Side-chain swaps in a minibinder against TsaB

The target was TsaB, the type 1 dimerization subunit of the tRNA (adenosine(37)-N6)-threonylcarbamoyltransferase complex, from the Patescibacteria group.

Target sequence: MNTILFIDTTSNEIIKVGLIINGEEHSVEQNLDKKKAQALLPLIEKILKEKKLKLQDISGIQVNPGPGSFTGIRVGLTIANTLAFLLKVPLNGKPVGEMIDPIY

Starting binder sequence: GASLRIEKDENGNQALRIEKDGTLRILIVIDGDEDEDGNLYLFVDIYIQSKDPKQAEEVKKRLEPIGKRFSGVKRPKHYLVMTVEILPWNN

Computed backbone of the complex, before any changes:
């Protein structure tokens, strides 16, 4: 099973988190106010629970590096880089251990 | 094995708890805020506990650059503060 977690925090209005499971996309969105950092992890938990998966079931992570919301991009990239390192999975298709920088 | 849990800390902040093989624990606490002047803050605090001090140092060395990559960008009113701390192993 190939399960990709994707994270898009580049919008000023929404935060989007989802899973690509064997090529099929499933996503959740949350309208944002000021609290992007506080919304991201609960959304990740929500989509994993909906699909009865755990974080360790993820085989890769995709994150939108930008351009877009400056603060939002940093929230998403910080979490995505940290998770990819800890789970030891590719980030944006790069070899395990390579980090992704923002596009401003 | 590893287990990863998303939880809230004692102050209501989101936290990611990672435990691996009974020998490594990592807690990542994330908070963000906007002050009255429109300054945007992101705080990421990472706490590492390991039965092996060398392992704790290796994890710290791998995680610290993440904060540095994003913290040096000059943008008015946008701040990232990231800390990584090793704590004693406890039961």
């Amino acid at each position: 099973m190939n399960t990709i977690l994707f994270i898009d925090t580049t919008s000023n209005e929404i935060i989007k988190v989802g899973l690509i499971i064997n090529g099929e996309e499933h996503s959740v969105e949350q309208n944002l106010d000021k609290k992007k950092a506080q919304a991201l992890l609960p959304l990740i938990e929500k989509i994993l629970k909906e699909k009865k998966l755990k974080l360790q079931d993820i085989s890769g992570i995709q994150v939108n590096p930008g351009p877009g919301s400056f603060t939002g991009i940093r929230v998403g990239l910080t979490i995505a880089n940290t998770l990819a390192f800890l789970l030891k999975v590719p980030l944006n298709g790069k070899p395990v251990g390579e980090m992704i920088d923002p596009i401003y | 094995g590893a287990s990863l849990r998303i939880e809230k800390d004692e102050n209501g902040n989101q936290a990611l708890r990672i435990e691996k093989d009974g020998t490594l624990r990592i807690l990542i606490v994330i908070d963000g805020d906007e002050d009255e002047d429109g300054n945007l803050y992101l705080f990421v605090d990472i706490y590492i506990q390991s039965k092996d001090p060398k392992q704790a140092e290796e994890v710290k060395k791998r995680l610290e650059p993440i904060g540095k990559r994003f913290s040096g960008v000059k943008r008015p009113k946008h701040y990232l503060v990231m800390t990584v701390e090793i704590l004693p192993w406890n039961n």

All structures and binding changes were computed from predicted interfaces, and none was measured.

Trial 1. Introducing I66P+R69Y was predicted to leave binding about intact. In the binder's helix, Ile66 had lain against target Thr78, Asn81, Thr82 and Met99, and Arg69 had formed a salt bridge with target Asp101. Proline made no lasting contact, tyrosine only grazed target Arg74, and neighboring binder Phe70 lost contacts too. The contacts did not explain why these losses cost so little. The starting design was retained.

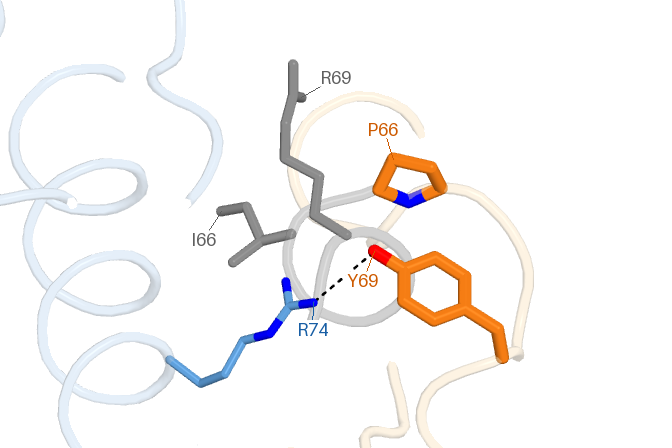
I66P+R69Y near target Arg74, with the old binder laid onto the new pose, old side chains in gray, new ones in orange and the target in blue. Here and below, any dashes link polar atoms that lie close in one sampled model; some don't hold up in repeat predictions, and the text doesn't count them.

Trial 2. Following R75Y, the binder was expected to hold the target about as tightly as before. Arg75, in a binder loop, had rested on target Phe70, whereas tyrosine found no steady partner. Binder Ile28 meanwhile reached target Thr82. The loop contact appeared dispensable, but the swap was not kept.

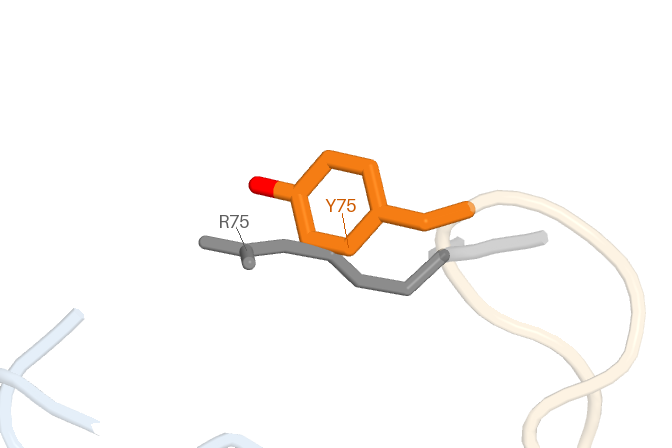
R75Y, with the old binder laid onto the new pose and no target residue near enough to draw.

Trial 3. As for G32D, the binder ended up binding far better in the model. Gly32, on the third strand, had only brushed target Lys35, Ala37 and Gln38. Aspartate hydrogen-bonded to the backbone of target Lys35, Lys36 and Ala37 and packed against both lysines and Val75. Backbone NH groups near the start of a helix often lack partners, so a short carboxylate probably suited this site by capping them. The swap was carried forward.

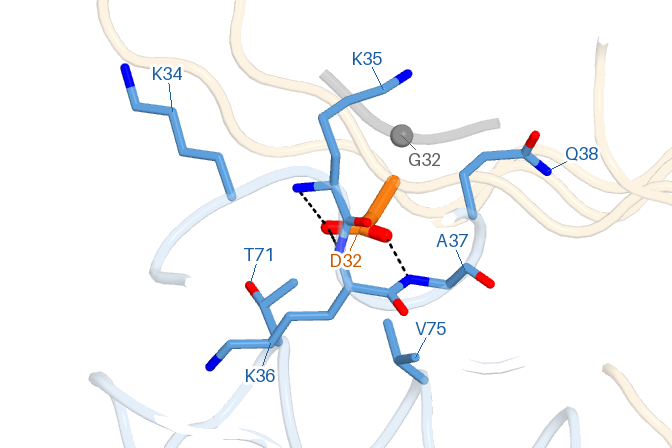
G32D among target Lys34, Lys35, Lys36, Ala37, Gln38, Thr71 and Val75.

Trial 4. Computed against the best design so far, F70L+R75D was roughly flat for binding. Leucine at binder position 70 preserved the backbone hydrogen bond to target Arg74 and the packing against Arg74, Leu77, Thr78 and Pro102, suggesting that an aromatic ring was unnecessary. Binder Asp75 gave up the arginine's contact with target Phe70. The pair was set aside.

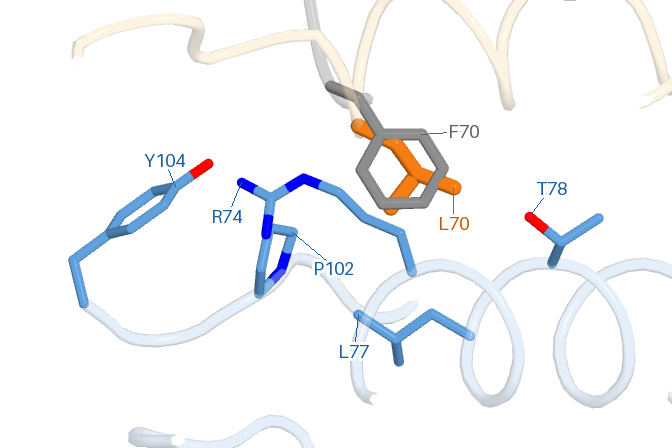
F70L beside target Arg74, Leu77, Thr78, Pro102 and Tyr104.

Trial 5. On this prediction, D31Q made binding far weaker. Asp31, on the binder's third strand, had formed a salt bridge with target Lys35 and leaned on Gln38. Neutral glutamine lost the bridge and scarcely reached Gln38. New hydrophobic contacts elsewhere did not compensate, which suggested that negative charge mattered beside this lysine-rich stretch of the target. Asp31 stayed.

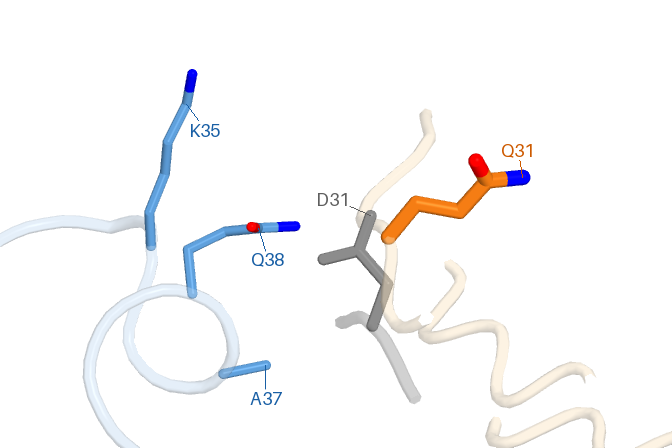
D31Q beside target Lys35, Ala37 and Gln38.

Trial 6. Introducing I6Q+D32Q lowered predicted binding. On the binder's first strand, Gln6 lost the isoleucine's packing against target Leu41, Ile44 and Leu55 and lay against Pro42 and Glu45. Binder Gln32 retained only the hydrogen bond to the backbone of target Ala37, and the pose shifted. Loss of the carboxylate was a plausible cause, although the swaps were not separated. Neither was kept.

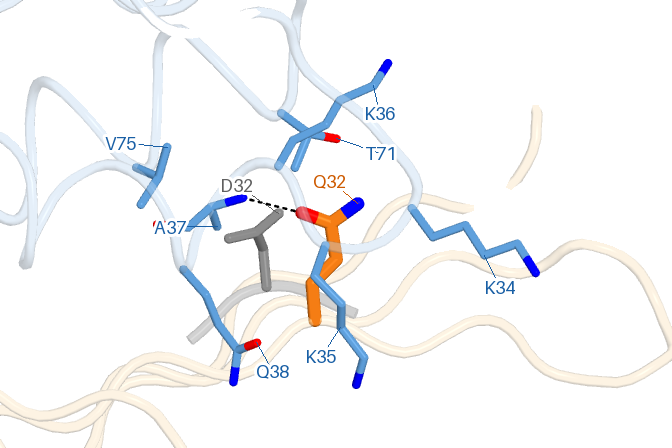
D32Q with target Lys34 through Gln38, Thr71 and Val75.

Trial 7. Following I6A+P65E, the binder was predicted to bind more tightly. Ala6 shed the isoleucine's hydrophobic contacts but still touched target Glu45 and made a backbone hydrogen bond to it. Nearby, binder Ala2 gained packing against target Leu55 and a backbone-to-backbone hydrogen bond with Gln56. In the binder's helix, Glu65 hardly met target Met99, like the proline before it. A smaller residue may have let the first strand settle differently, but neither swap could be credited alone. Both entered the best design so far.

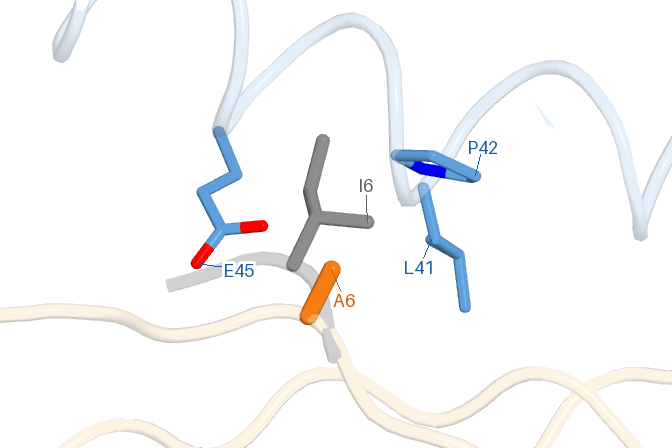
I6A near target Leu41, Pro42 and Glu45, with the old binder laid onto the new pose.

Trial 8. As for K20A, the binder ended up with worse computed binding. Lys20, on the second strand, had packed against target Leu86, which alanine no longer reached, and binder Ala2 lost its backbone pairing with target Gln56. The lysine's long hydrocarbon stem probably served as a cover for the leucine. Lys20 was retained.

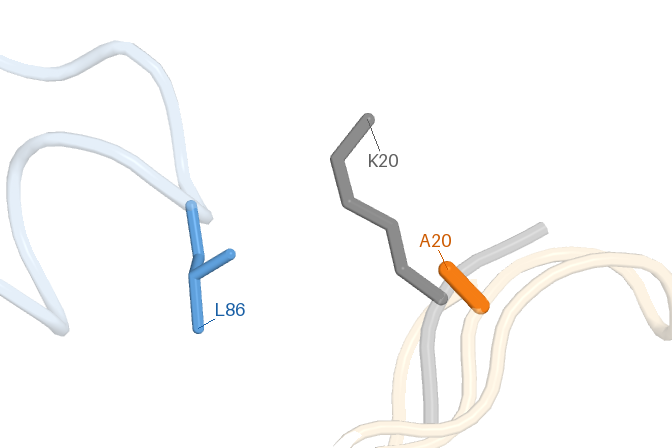
K20A beside target Leu86.

Trial 9. Compared with the best design so far, A2I+A6T was computed to be negative for binding. Binder Ile2 reached target Leu87 but lacked the alanine's backbone pairing with Gln56. Binder Thr6 added contact with target Leu41 and another hydrogen bond to Glu45. The added bulk may have disturbed the seating of the first strand, though the pair left the responsible swap uncertain. Both were dropped.

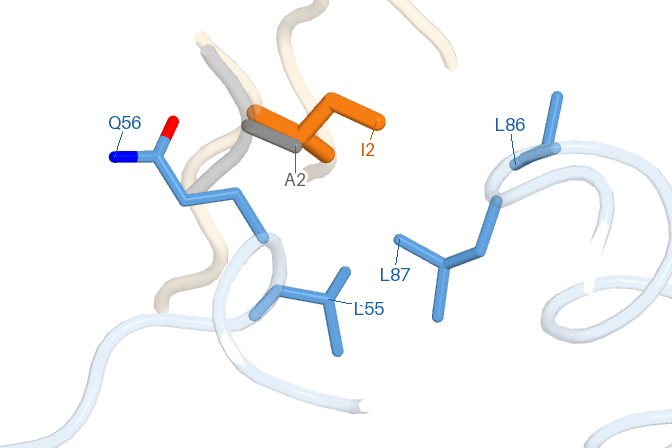
A2I among target Leu55, Gln56, Leu86 and Leu87.

Trial 10. On this prediction, A15F made binding little different. Alanine and phenylalanine alike only skimmed target Leu41 from the binder's second strand. Side chains alternate faces along a strand, and binder Gln14 and Leu16 both faced the target, so the ring probably pointed away. The swap was not adopted.

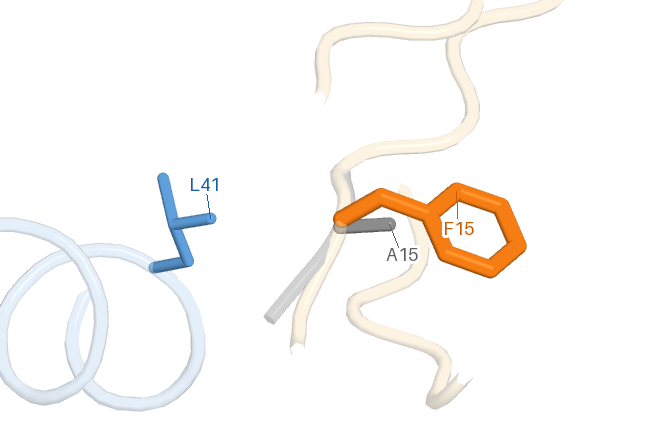
A15F near target Leu41.

Trial 11. Introducing Q14I left modelled binding essentially intact. Like glutamine, binder Ile14 made a backbone hydrogen bond to target Gln38 and lay against Gln38, Leu41 and Pro42. The side-chain amide therefore seemed to contribute little that a hydrocarbon could not. Gln14 remained.

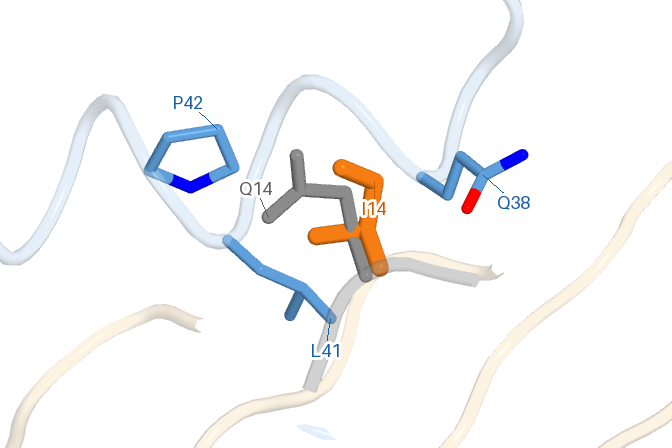
Q14I beside target Gln38, Leu41 and Pro42.

Trial 12. Following L4W, the binder was expected to bind far less tightly. Leu4, on the first strand, had nestled among target Ile44, Leu48 and Leu55. Tryptophan touched all of these and Glu45 as well, but binder Ala2 lost its packing with target Leu55 and its backbone pairing with Gln56, while binder Ile18 left target Leu83. The large ring apparently fitted at its neighbors' expense, and it was rejected.

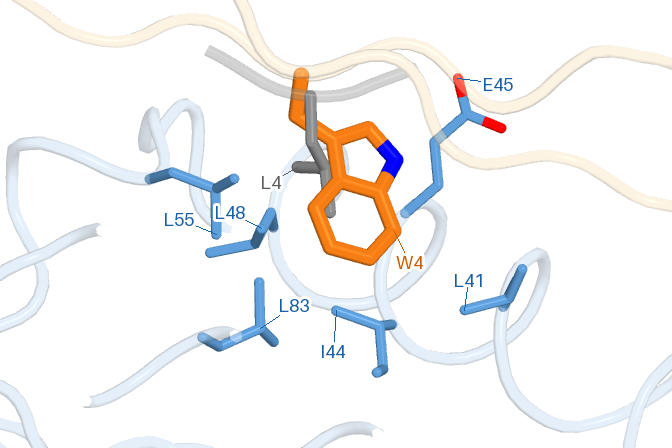
L4W among target Leu41, Ile44, Glu45, Leu48, Leu55 and Leu83.

Trial 13. As for G1Y+A2Q, predicted binding ended up worse. The binder's first residue stayed at the fringe of target Gln56. Binder Gln2, however, lost the alanine's packing and hydrogen bonds and merely brushed target Lys54 and Gln56, and binder Ile18 and Lys20 parted from target Leu86. This again fitted a preference for a small residue at position 2, without isolating it. Neither swap was kept.

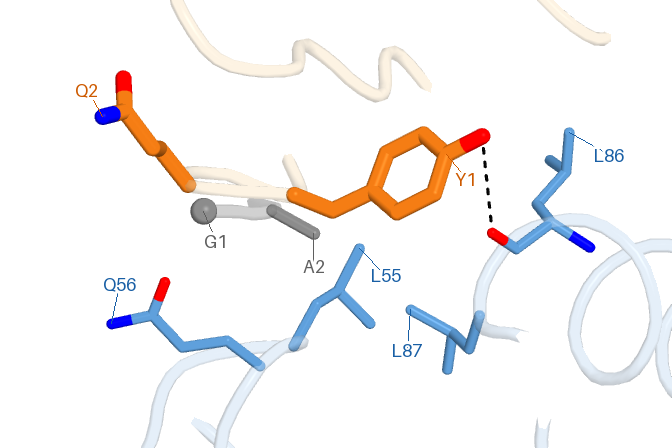
G1Y+A2Q near target Leu55, Gln56, Leu86 and Leu87.

Trial 14. Computed against the best design so far, H78K came out about level for binding. On the binder's fifth strand, lysine rested against target Phe70 as histidine had. Binder Ile30 and Leu42 gained contacts while Leu4 and Ile18 lost some, perhaps an even exchange. His78 was left in place.

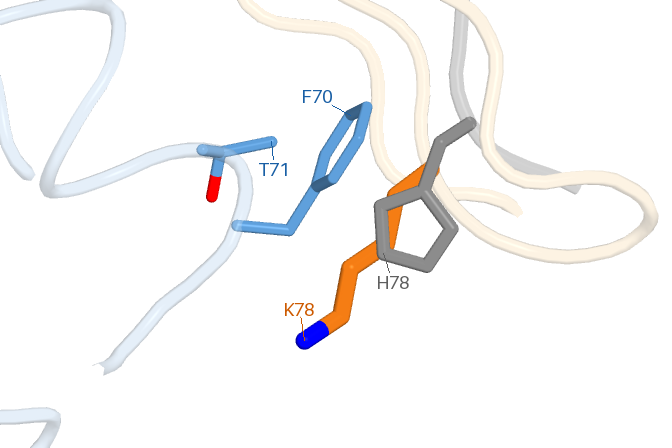
H78K beside target Phe70 and Thr71.

Trial 15. On this prediction, F70L alone made binding stronger. Binder Leu70 kept the backbone hydrogen bond to target Arg74 and the packing against Leu77, Thr78 and Pro102, and it added packing with Arg74 and a backbone hydrogen bond to Tyr104. The smaller side chain may have seated the helix more snugly. In trial 4, a benefit could have been masked by R75D or by the different background. This time the swap was carried forward.

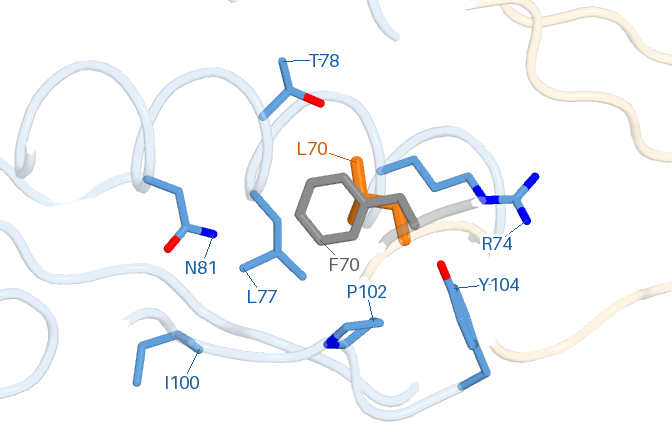
F70L among target Arg74, Leu77, Thr78, Asn81, Ile100, Pro102 and Tyr104.

Trial 16. Introducing S71F+M82Y raised predicted binding. Ser71 in the binder's helix had grazed target Arg74, and Met82 on the fifth strand had lacked a steady contact. Both new rings only just reached target Thr78. Binder Val73 and Leu80 gained packing against target Phe70, while binder Leu70 lost its newly added contacts. The benefit may have been indirect, but the contacts neither explained it well nor assigned it to one swap. Both were kept.

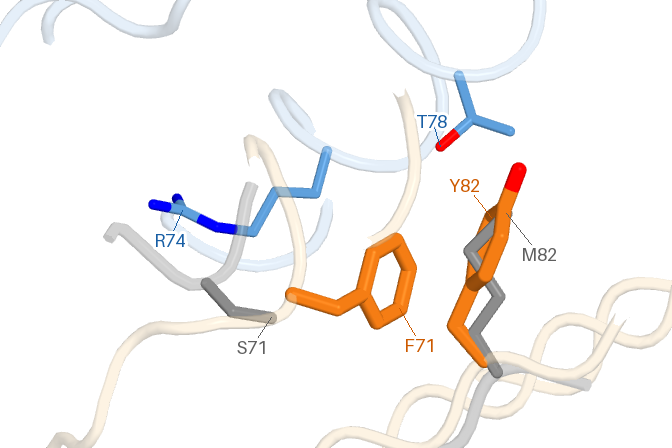
S71F+M82Y near target Arg74 and Thr78.

Trial 17. Following A6T+I26L, the binder was predicted to bind about as tightly as the best design so far. Binder Thr6 again added contact with target Leu41 and a hydrogen bond to Glu45, while Leu26 on the third strand met target Leu86 as isoleucine had. Binder Leu16 and Ile28 lost some packing. Threonine's apparent tolerance here pointed toward A2I as the likelier liability in trial 9. The pair was not adopted.

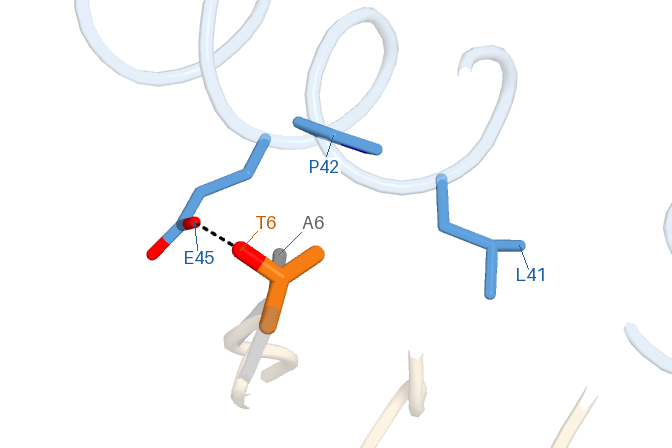
A6T beside target Leu41, Pro42 and Glu45.

The best design overall came from trial 16. It carried I6A+G32D+P65E+F70L+S71F+M82Y and was predicted to bind far better than the start, with a confidently modelled interface.

Final binder sequence: GASLRAEKDENGNQALRIEKDGTLRILIVIDDDEDEDGNLYLFVDIYIQSKDPKQAEEVKKRLEEIGKRLFGVKRPKHYLVYTVEILPWNN

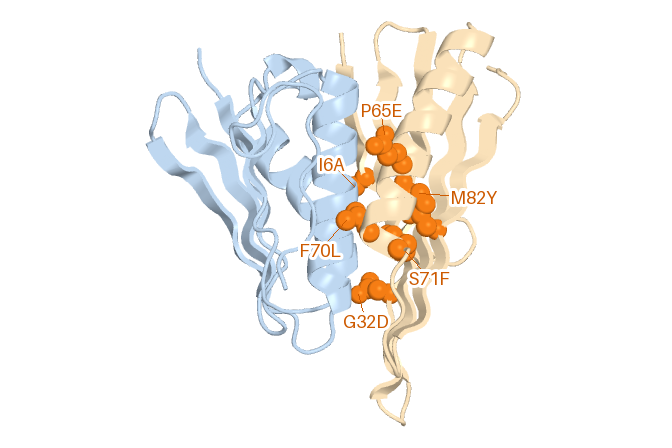
The whole final complex, with the target in pale blue, the binder in pale orange and side chains that differ from the start as orange spheres.

The predictions most clearly favored aspartates at binder positions 31 and 32, one to complement target Lys35 and the other to accept hydrogen bonds from the backbone around target Ala37. On the binder's first strand they favored modest size: Ala2 paired with the backbone of target Gln56, Leu4 fitted against target Ile44, Leu48 and Leu55, and position 6 accommodated alanine or threonine.

The favored design covered the target's helices with aliphatic side chains at binder positions 16, 18, 26, 28, 30 and 42, and Lys20 reached across to target Leu86. In the binder's helix, leucine at position 70 suited the patch around target Leu77 and Pro102, and aromatic residues at binder positions 71 and 82 helped when introduced together. The predictions disfavored replacing either aspartate with glutamine, shortening Lys20 to alanine, and adding bulk at positions 2 and 4, although the unfavorable swaps at 2 and 32 were seen only in pairs.